# Designing a minibinder against YopX

The target is the YopX protein. Its binding site combines an exposed strand edge, a helix bearing aromatic side chains, and loops with several lysines and arginines.

Target sequence: MREIKYRGKRLDNGEWEYGDLLQYDDGSVCIGVHSKNYTDDGFNVGQYHHIAPVNEDTVGEYTGLKDRKGIAIYEGDVIRSPLSEDKTRPHRIFYHTGNAAFMGALVDRKELCYLRLDQDWIYKFGKEVIGNIHDNPELLKNE

Starting minibinder, 82 residues: GIIVIDPSFDGDYMTLIGTVTDKDGNKTIFILNIREENDKLIVNVTKISPDGTVKKYTLELPKSEKYDPSEIMLKVVDKYLN

Here is the predicted structure of the unmutated complex.
């Protein structure tokens, strides 16, 4: 079963929370953060350490892919090879509904150029997370 | 225009399929077979126009540390689309 997890920025302090996405009928969203340990009665009661309300605009899904350093790549991340001599442009990671896939969009290209993601080329081209659109909006220059 | 790129790998051999869709919905398909030779990338290009016309090209790029699939496809599209 693929790993399914989300992140979002807490409404109260702006810090990232990682865990389950909880969507409520009033449109509010929370991240349920899992407890590391569990009860010694052999039953996982109280699976969440806590539930944090988050800014829905910052919510991103884990793509299932890792960068060259093993950092999990989330929707909204920006990746680039920091060692490339050809000065490869960064890709913004997003979910493209029409293709039902996480894809990479070149951040400084006016024309829409989308790359289907794959773990092998991330490693082959040394891609690393350099930031995300929420913490680092400056990475989206010339879009 | 929208460009969608599908990369795949078999050892040192890389295949890119690029679909360029213009504003009228016409699709041009580029199939790139890429290998490294010495200090070069050899890019064999097959262009399929909306009317079904097939043209083939060979492009050599100077090898740098790494070429991103998006950058390779953009060079091909810029050179051969029109």
């Amino acid at each position: 079963m693929r790993e399914i997890k989300y992140r979002g920025k807490r409404l109260d302090n702006g810090e990232w929370e990682y865990g389950d996405l909880l969507q409520y009928d009033d449109g509010s969203v929370c991240i349920g953060v899992h407890s590391k340990n569990y009860t010694d009665d052999g039953f996982n009661v109280g699976q969440y350490h806590h539930i944090a309300p988050v800014n829905e605009d910052t919510v991103g899904e884990y793509t299932g892919l890792k960068d060259r350093k093993g950092i999990a790549i989330y929707e909204g991340d920006v990746i680039r090879s920091p060692l490339s001599e050809d000065k490869t442009r960064p890709h913004r990671i997003f979910y493209h509904t029409g293709n039902a896939a996480f894809m990479g969009a070149l951040v400084d290209r006016k024309e829409l150029c989308y790359l289907r993601l794959d773990q092998d080329w991330i490693y082959k081209f040394g891609k690393e997370v350099i930031g995300n659109i929420h913490d680092n909006p400056e990475l989206l220059k010339n879009e | 225009g929208i460009i969608v790129i599908d990369p795949s790998f078999d050892g040192d051999y890389m295949t890119l399929i690029g679909t360029v869709t213009d504003k009228d919905g016409n699709k041009t398909i580029f199939i790139l077979n890429i290998r490294e030779e010495n200090d070069k990338l050899i890019v064999n290009v097959t262009k399929i126009s909306p009317d079904g016309t097939v043209k083939k090209y060979t492009l050599e790029l100077p090898k740098s540390e790494k070429y991103d699939p998006s950058e390779i496809m953009l060079k091909v599209v810029d050179k051969y689309l029109n």

All structures and binding effects here come from computation rather than measurement.

At the start, the binder's first strand pairs with the target's backbone from L112 to R116, while a binder loop and the first helix lie against target residues including R89, F125 and K127. Each trial makes one replacement in the incumbent, the best binder so far.

## The first strand

Trial 1. Would F to K at position 9 hurt the binder's grip on the target?

Prediction: Yes, it is expected to weaken binding. The binder's F9 rests against the target's D120, W121, K124 and F125, whereas the lysine variant cannot be placed reliably on the target. A positive charge is probably a poor substitute for a ring beside aromatic residues and another lysine.

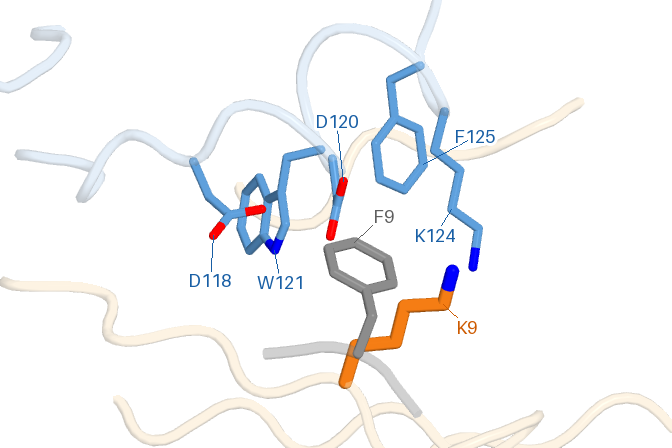
F to K at position 9, with the old side chain gray, the new one orange, and target residues D118, D120, W121, K124 and F125 blue. These views use one predicted model apiece and draw its polar contacts as dashes; some don't hold up in repeat predictions, and the text doesn't count them.

Trial 2. Is the variant with I to R at position 5 worse at binding than the incumbent?

Prediction: Yes, its modelled binding is far worse. The binder's I5 forms backbone hydrogen bonds with the target's Y114 and R116 and lies against L115. With arginine, no dependable arrangement of the complex emerges. Forcing a long, charged side chain against that leucine may disrupt the strand pairing.

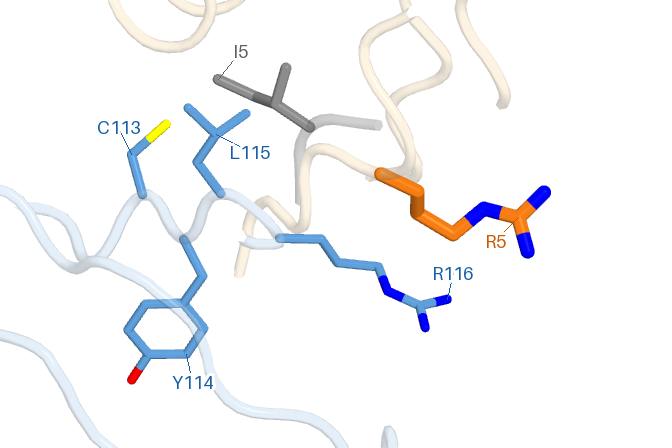
I to R at position 5, with target residues C113, Y114, L115 and R116.

## Where the loop meets the first helix

Trial 3. Does K to M at position 66 make a better binder, a worse one, or an equivalent one?

Prediction: A better binder, as computed, and the new incumbent. The binder's K66 makes a backbone hydrogen bond to the target's S84, while methionine only grazes the target's F125. These contacts do not explain the gain, though shedding a positive charge near a basic surface may help.

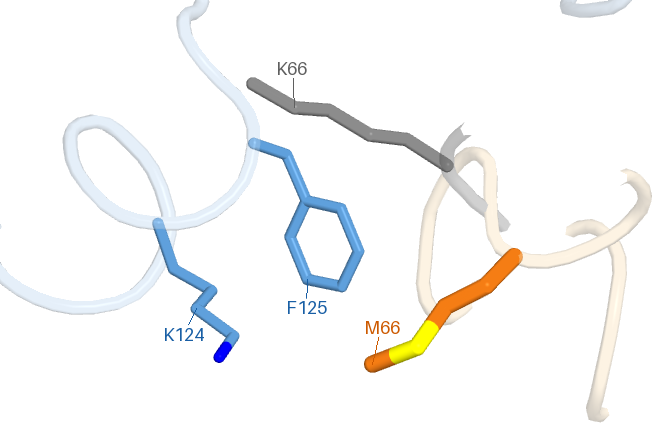
K to M at position 66, the old binder overlaid on the new pose, with target residues K124 and F125.

Trial 4. What does P to Y at position 69 do to the binder's recognition of the target?

Prediction: Recognition is expected to suffer. The binder's P69, in the first helix, nestles against the target's L115, W121 and F125. Tyrosine keeps the aromatic partners but loses L115, and the binder's M14 parts from the target's F125. The larger ring seems to fit this space less well than compact proline.

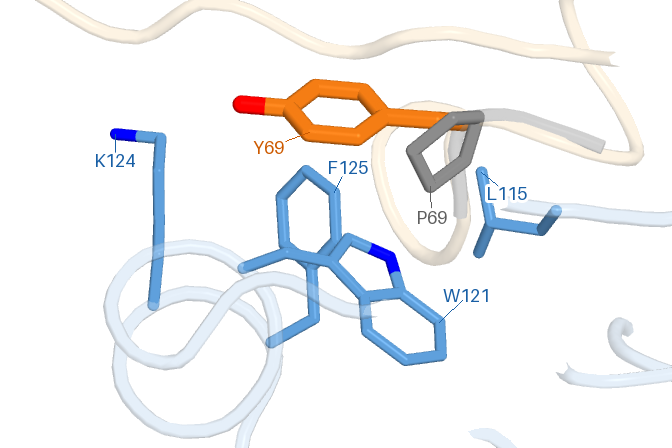
P to Y at position 69, with target residues L115, W121, K124 and F125.

Trial 5. Would M to S at position 66 loosen the binder's hold?

Prediction: No, modelled binding holds about steady, and M66 stays. Methionine's faint contact with the target's F125 gives way to serine lying against the target's S84. That such different side chains fare alike suggests the earlier gain comes from removing lysine.

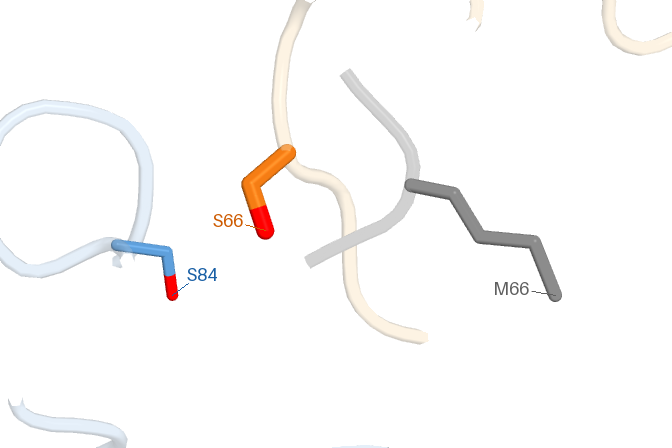
M to S at position 66, the old binder overlaid on the new pose, with target residue S84.

## Facing the target's aromatic helix

Trial 6. Does the variant with F to P at position 9 bind worse than the incumbent?

Prediction: Yes, its computed binding is far worse. Phenylalanine presses against the target's D120, W121 and K124, but proline merely brushes these and D118. It probably lacks the reach to cover this surface, and its constrained backbone is also generally awkward in a strand.

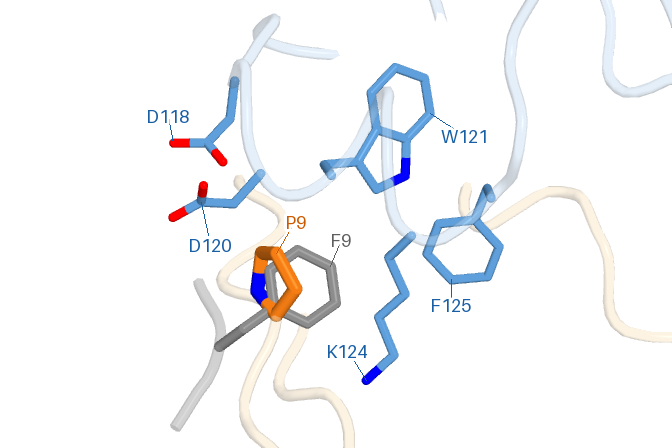
F to P at position 9, with target residues D118, D120, W121, K124 and F125.

Trial 7. How does M to V at position 14 rate: better, worse, or equivalent?

Prediction: Equivalent, so the incumbent keeps methionine. From the binder's second strand, M14 reaches the target's F125, whereas the shorter valine only skims the target's K124. This particular contact with F125 appears dispensable.

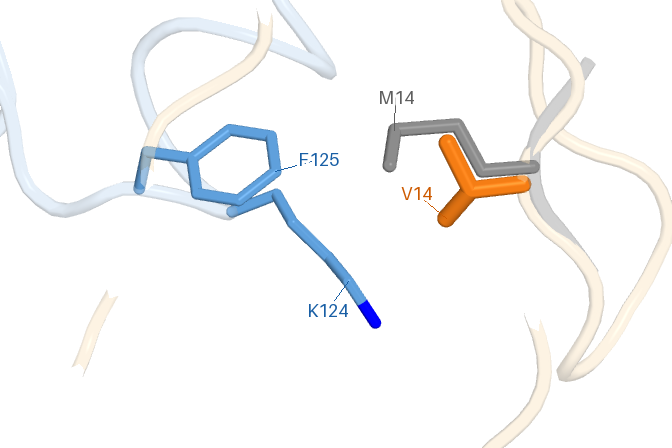
M to V at position 14, with target residues K124 and F125.

## The loops and the first strand

Trial 8. How does Y to T at position 67 affect recognition of the target?

Prediction: Recognition is expected to improve, and T67 joins M66 in the incumbent. Tyrosine makes only glancing contact with the target's T88 and F125, while threonine settles against the target's S84 and K87. A small polar side chain plausibly lets the binder's loop sit closer to this polar target loop.

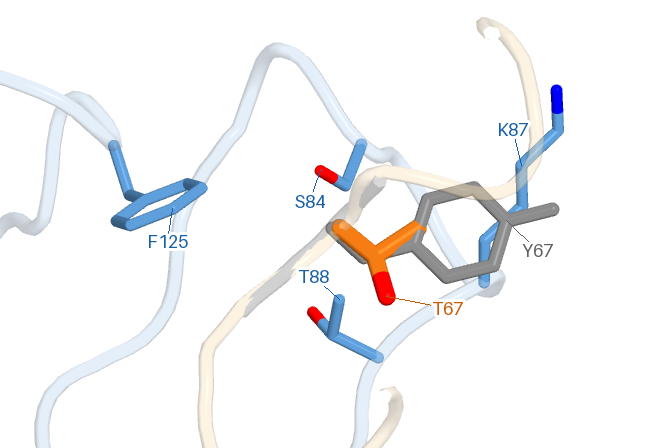
Y to T at position 67, with target residues S84, K87, T88 and F125.

Trial 9. Would D to F at position 6 hurt the binder's grip?

Prediction: No, modelled binding improves, and F6 is carried forward. Aspartate forms a salt bridge with the target's R116. Phenylalanine gives that up but still lies against R116 and also reaches the target's N99. The binder's P7 gains a backbone hydrogen bond to R116, while its D68 leaves the target's T88. Broader packing and the new hydrogen bond seem to outweigh the lost charge pair.

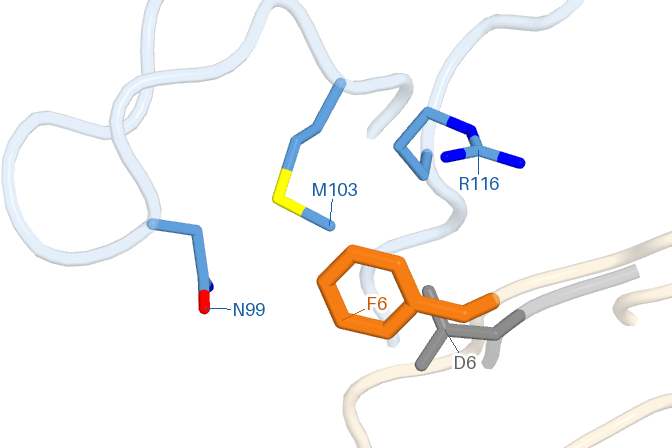
D to F at position 6, with target residues N99, M103 and R116.

Trial 10. Is the variant with K to E at position 23 a poorer binder than the incumbent?

Prediction: No, they are computed to be comparable, and K23 stays. Neither side chain at this binder loop position keeps in contact with the target, which probably explains why reversing the charge matters little. Elsewhere, the binder's D68 loses its packing against the target's K127 without evident cost.

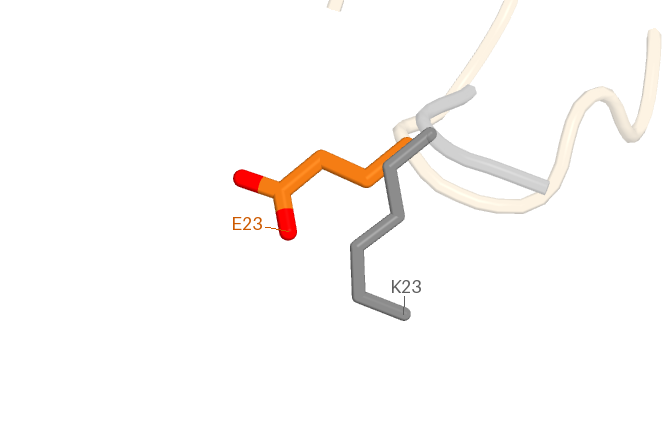
K to E at position 23, with no target residue near enough to be drawn.

Trial 11. With F6 and T67 now in place, is F to P at position 9 better, worse, or equivalent?

Prediction: Worse in modelled binding. Phenylalanine's contacts with the target's D120, W121 and K124 vanish, and proline forms no lasting ones. The binder's Y13 and M14 now meet the target's K124, Y13 also through a backbone hydrogen bond, but these contacts apparently cannot make up for the ring.

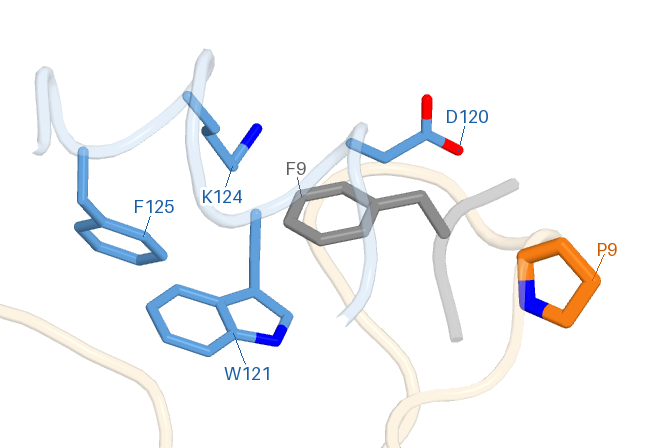
F to P at position 9, with target residues D120, W121, K124 and F125.

## Facing the target's basic residues

Trial 12. What happens to recognition with E to S at position 71?

Prediction: It is expected to suffer. The binder's E71, on the first helix, forms a salt bridge with the target's R89. Serine scarcely reaches that arginine, and the binder's T67 no longer rests against the target's K87. Glutamate's charge and length both seem useful here.

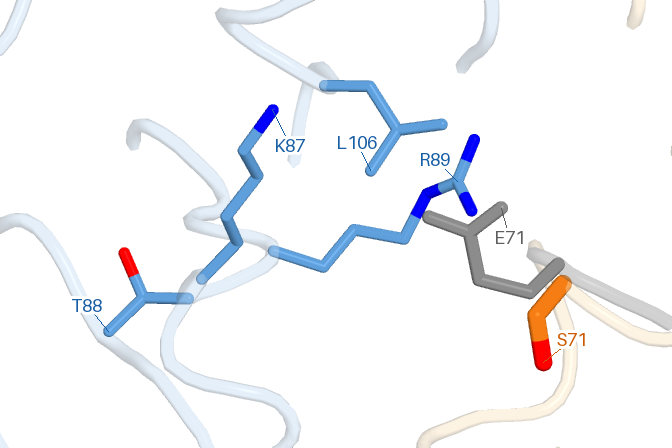
E to S at position 71, with target residues K87, T88, R89 and L106.

Trial 13. Would D to L at position 68 weaken the binder's hold?

Prediction: Yes, computed binding weakens greatly. The binder's D68 lies against the target's F125 and K127, forming a salt bridge with the latter. Leucine meets the target's R89 instead. The binder's F6, P7 and M14 lose contact with the target's N99, W121 and F125 respectively. Its F9 and T67 pick up F125, and its G11 makes a backbone hydrogen bond to the target's K124. Such widespread shifts suggest that the salt bridge helps position the whole binder.

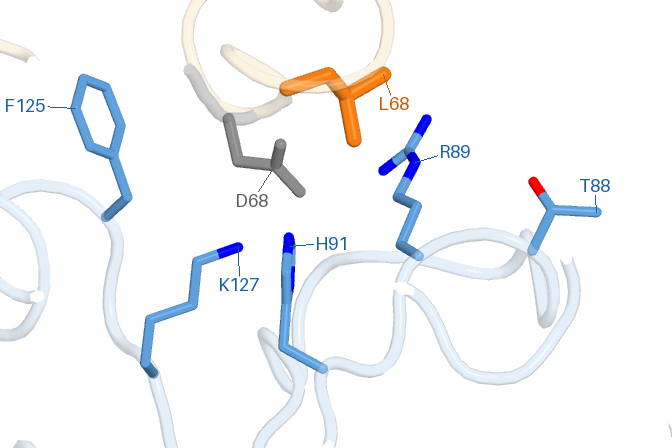
D to L at position 68, with target residues T88, R89, H91, F125 and K127.

## The amino terminus and the loop before the helix

Trial 14. Is the variant with I to K at position 2 worse at binding than the incumbent?

Prediction: No, their modelled binding is comparable, and I2 stays. Isoleucine touches the target's L112 and Y114, while lysine retains only L112. The hydrocarbon stretch of lysine may supply enough packing at this end of the strand.

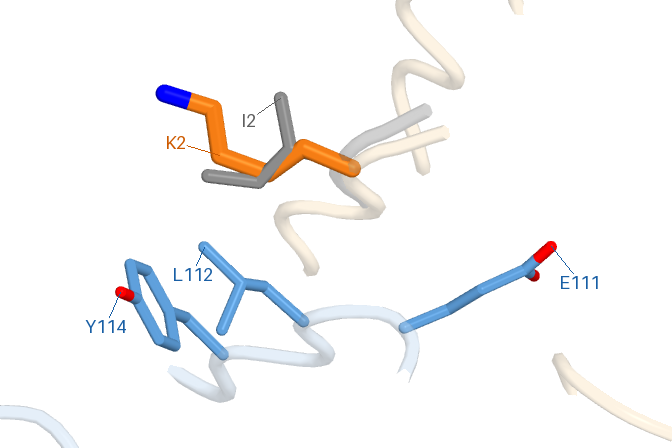
I to K at position 2, with target residues E111, L112 and Y114.

Trial 15. Does G to E at position 1 give a better, worse, or equivalent binder?

Prediction: A worse binder, as computed. Glycine just brushes the target's L112, whereas glutamate brings a negative charge close to the target's E111, making repulsion a likely cause. Farther away, the binder's F6, D68 and P69 lose packing against the target's N99, K127 and W121 respectively, although its F9 gains the target's F125 and its D68 the target's T88.

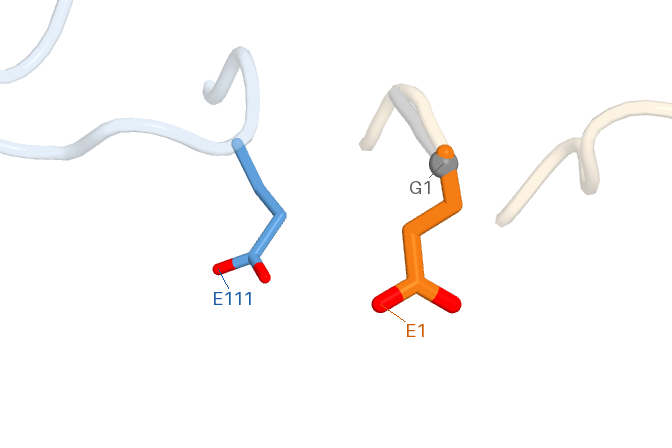
G to E at position 1, with target residue E111.

Trial 16. How does D to Q at position 68 change recognition of the target?

Prediction: Recognition is expected to suffer badly. Aspartate's contact with the target's F125 and salt bridge to K127 give way to fleeting touches on the target's S84, K87 and T88. The binder's F6 loses the target's N99, its P7 loses packing against R116, and its F9 trades the target's D120 for F125. Since polar glutamine and hydrophobic leucine both fare so poorly, the missing negative charge is the likeliest explanation.

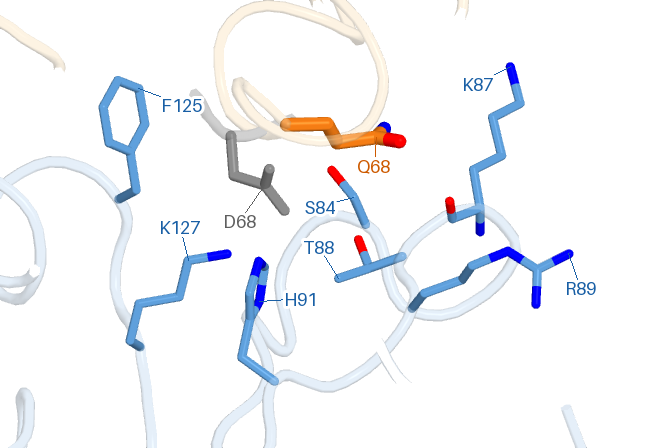
D to Q at position 68, with target residues including S84, K87, T88, F125 and K127.

## The whole interface

The best design carries K to M at position 66, Y to T at position 67 and D to F at position 6. It is predicted to bind far better than the start, with a confidently modelled interface. In it, the binder's T67 hydrogen bonds to the target's T88 and the backbone of K87, and the binder's E36 forms a salt bridge with the target's K124.

Final sequence: GIIVIFPSFDGDYMTLIGTVTDKDGNKTIFILNIREENDKLIVNVTKISPDGTVKKYTLELPKSEMTDPSEIMLKVVDKYLN

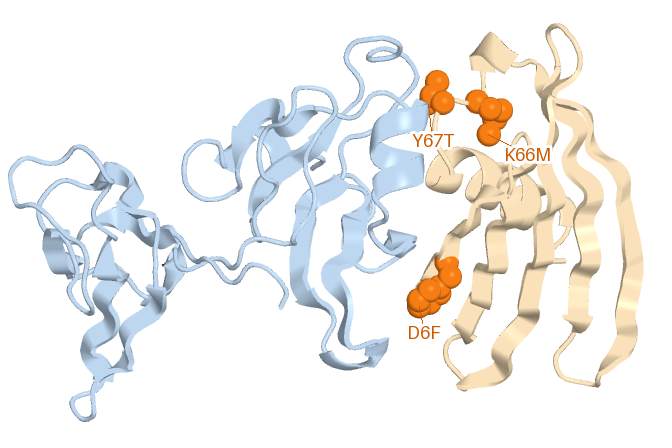
The final complex, with the target pale blue, the binder pale orange, and side chains that differ from the start as orange spheres.

What, then, does YopX want from a binder? The predictions favor a strand that pairs with the target's edge through binder positions 3 and 5, with a hydrophobic side chain at 5. They favor phenylalanine at 6, against the target's N99 and R116, and at 9, against the helix bearing its W121. Compact proline suits position 69. Toward the target's basic loops, they favor aspartate at 68 for K127, glutamate at 71 for R89, small polar threonine at 67, and an uncharged residue at 66.

Binder positions 2, 14 and 23 tolerate the replacements tried. The predictions argue against arginine at 5, lysine or proline at 9, a bulky ring at 69, an acid at position 1 beside the target's E111, and losing the negative charge at 71 or, above all, at 68.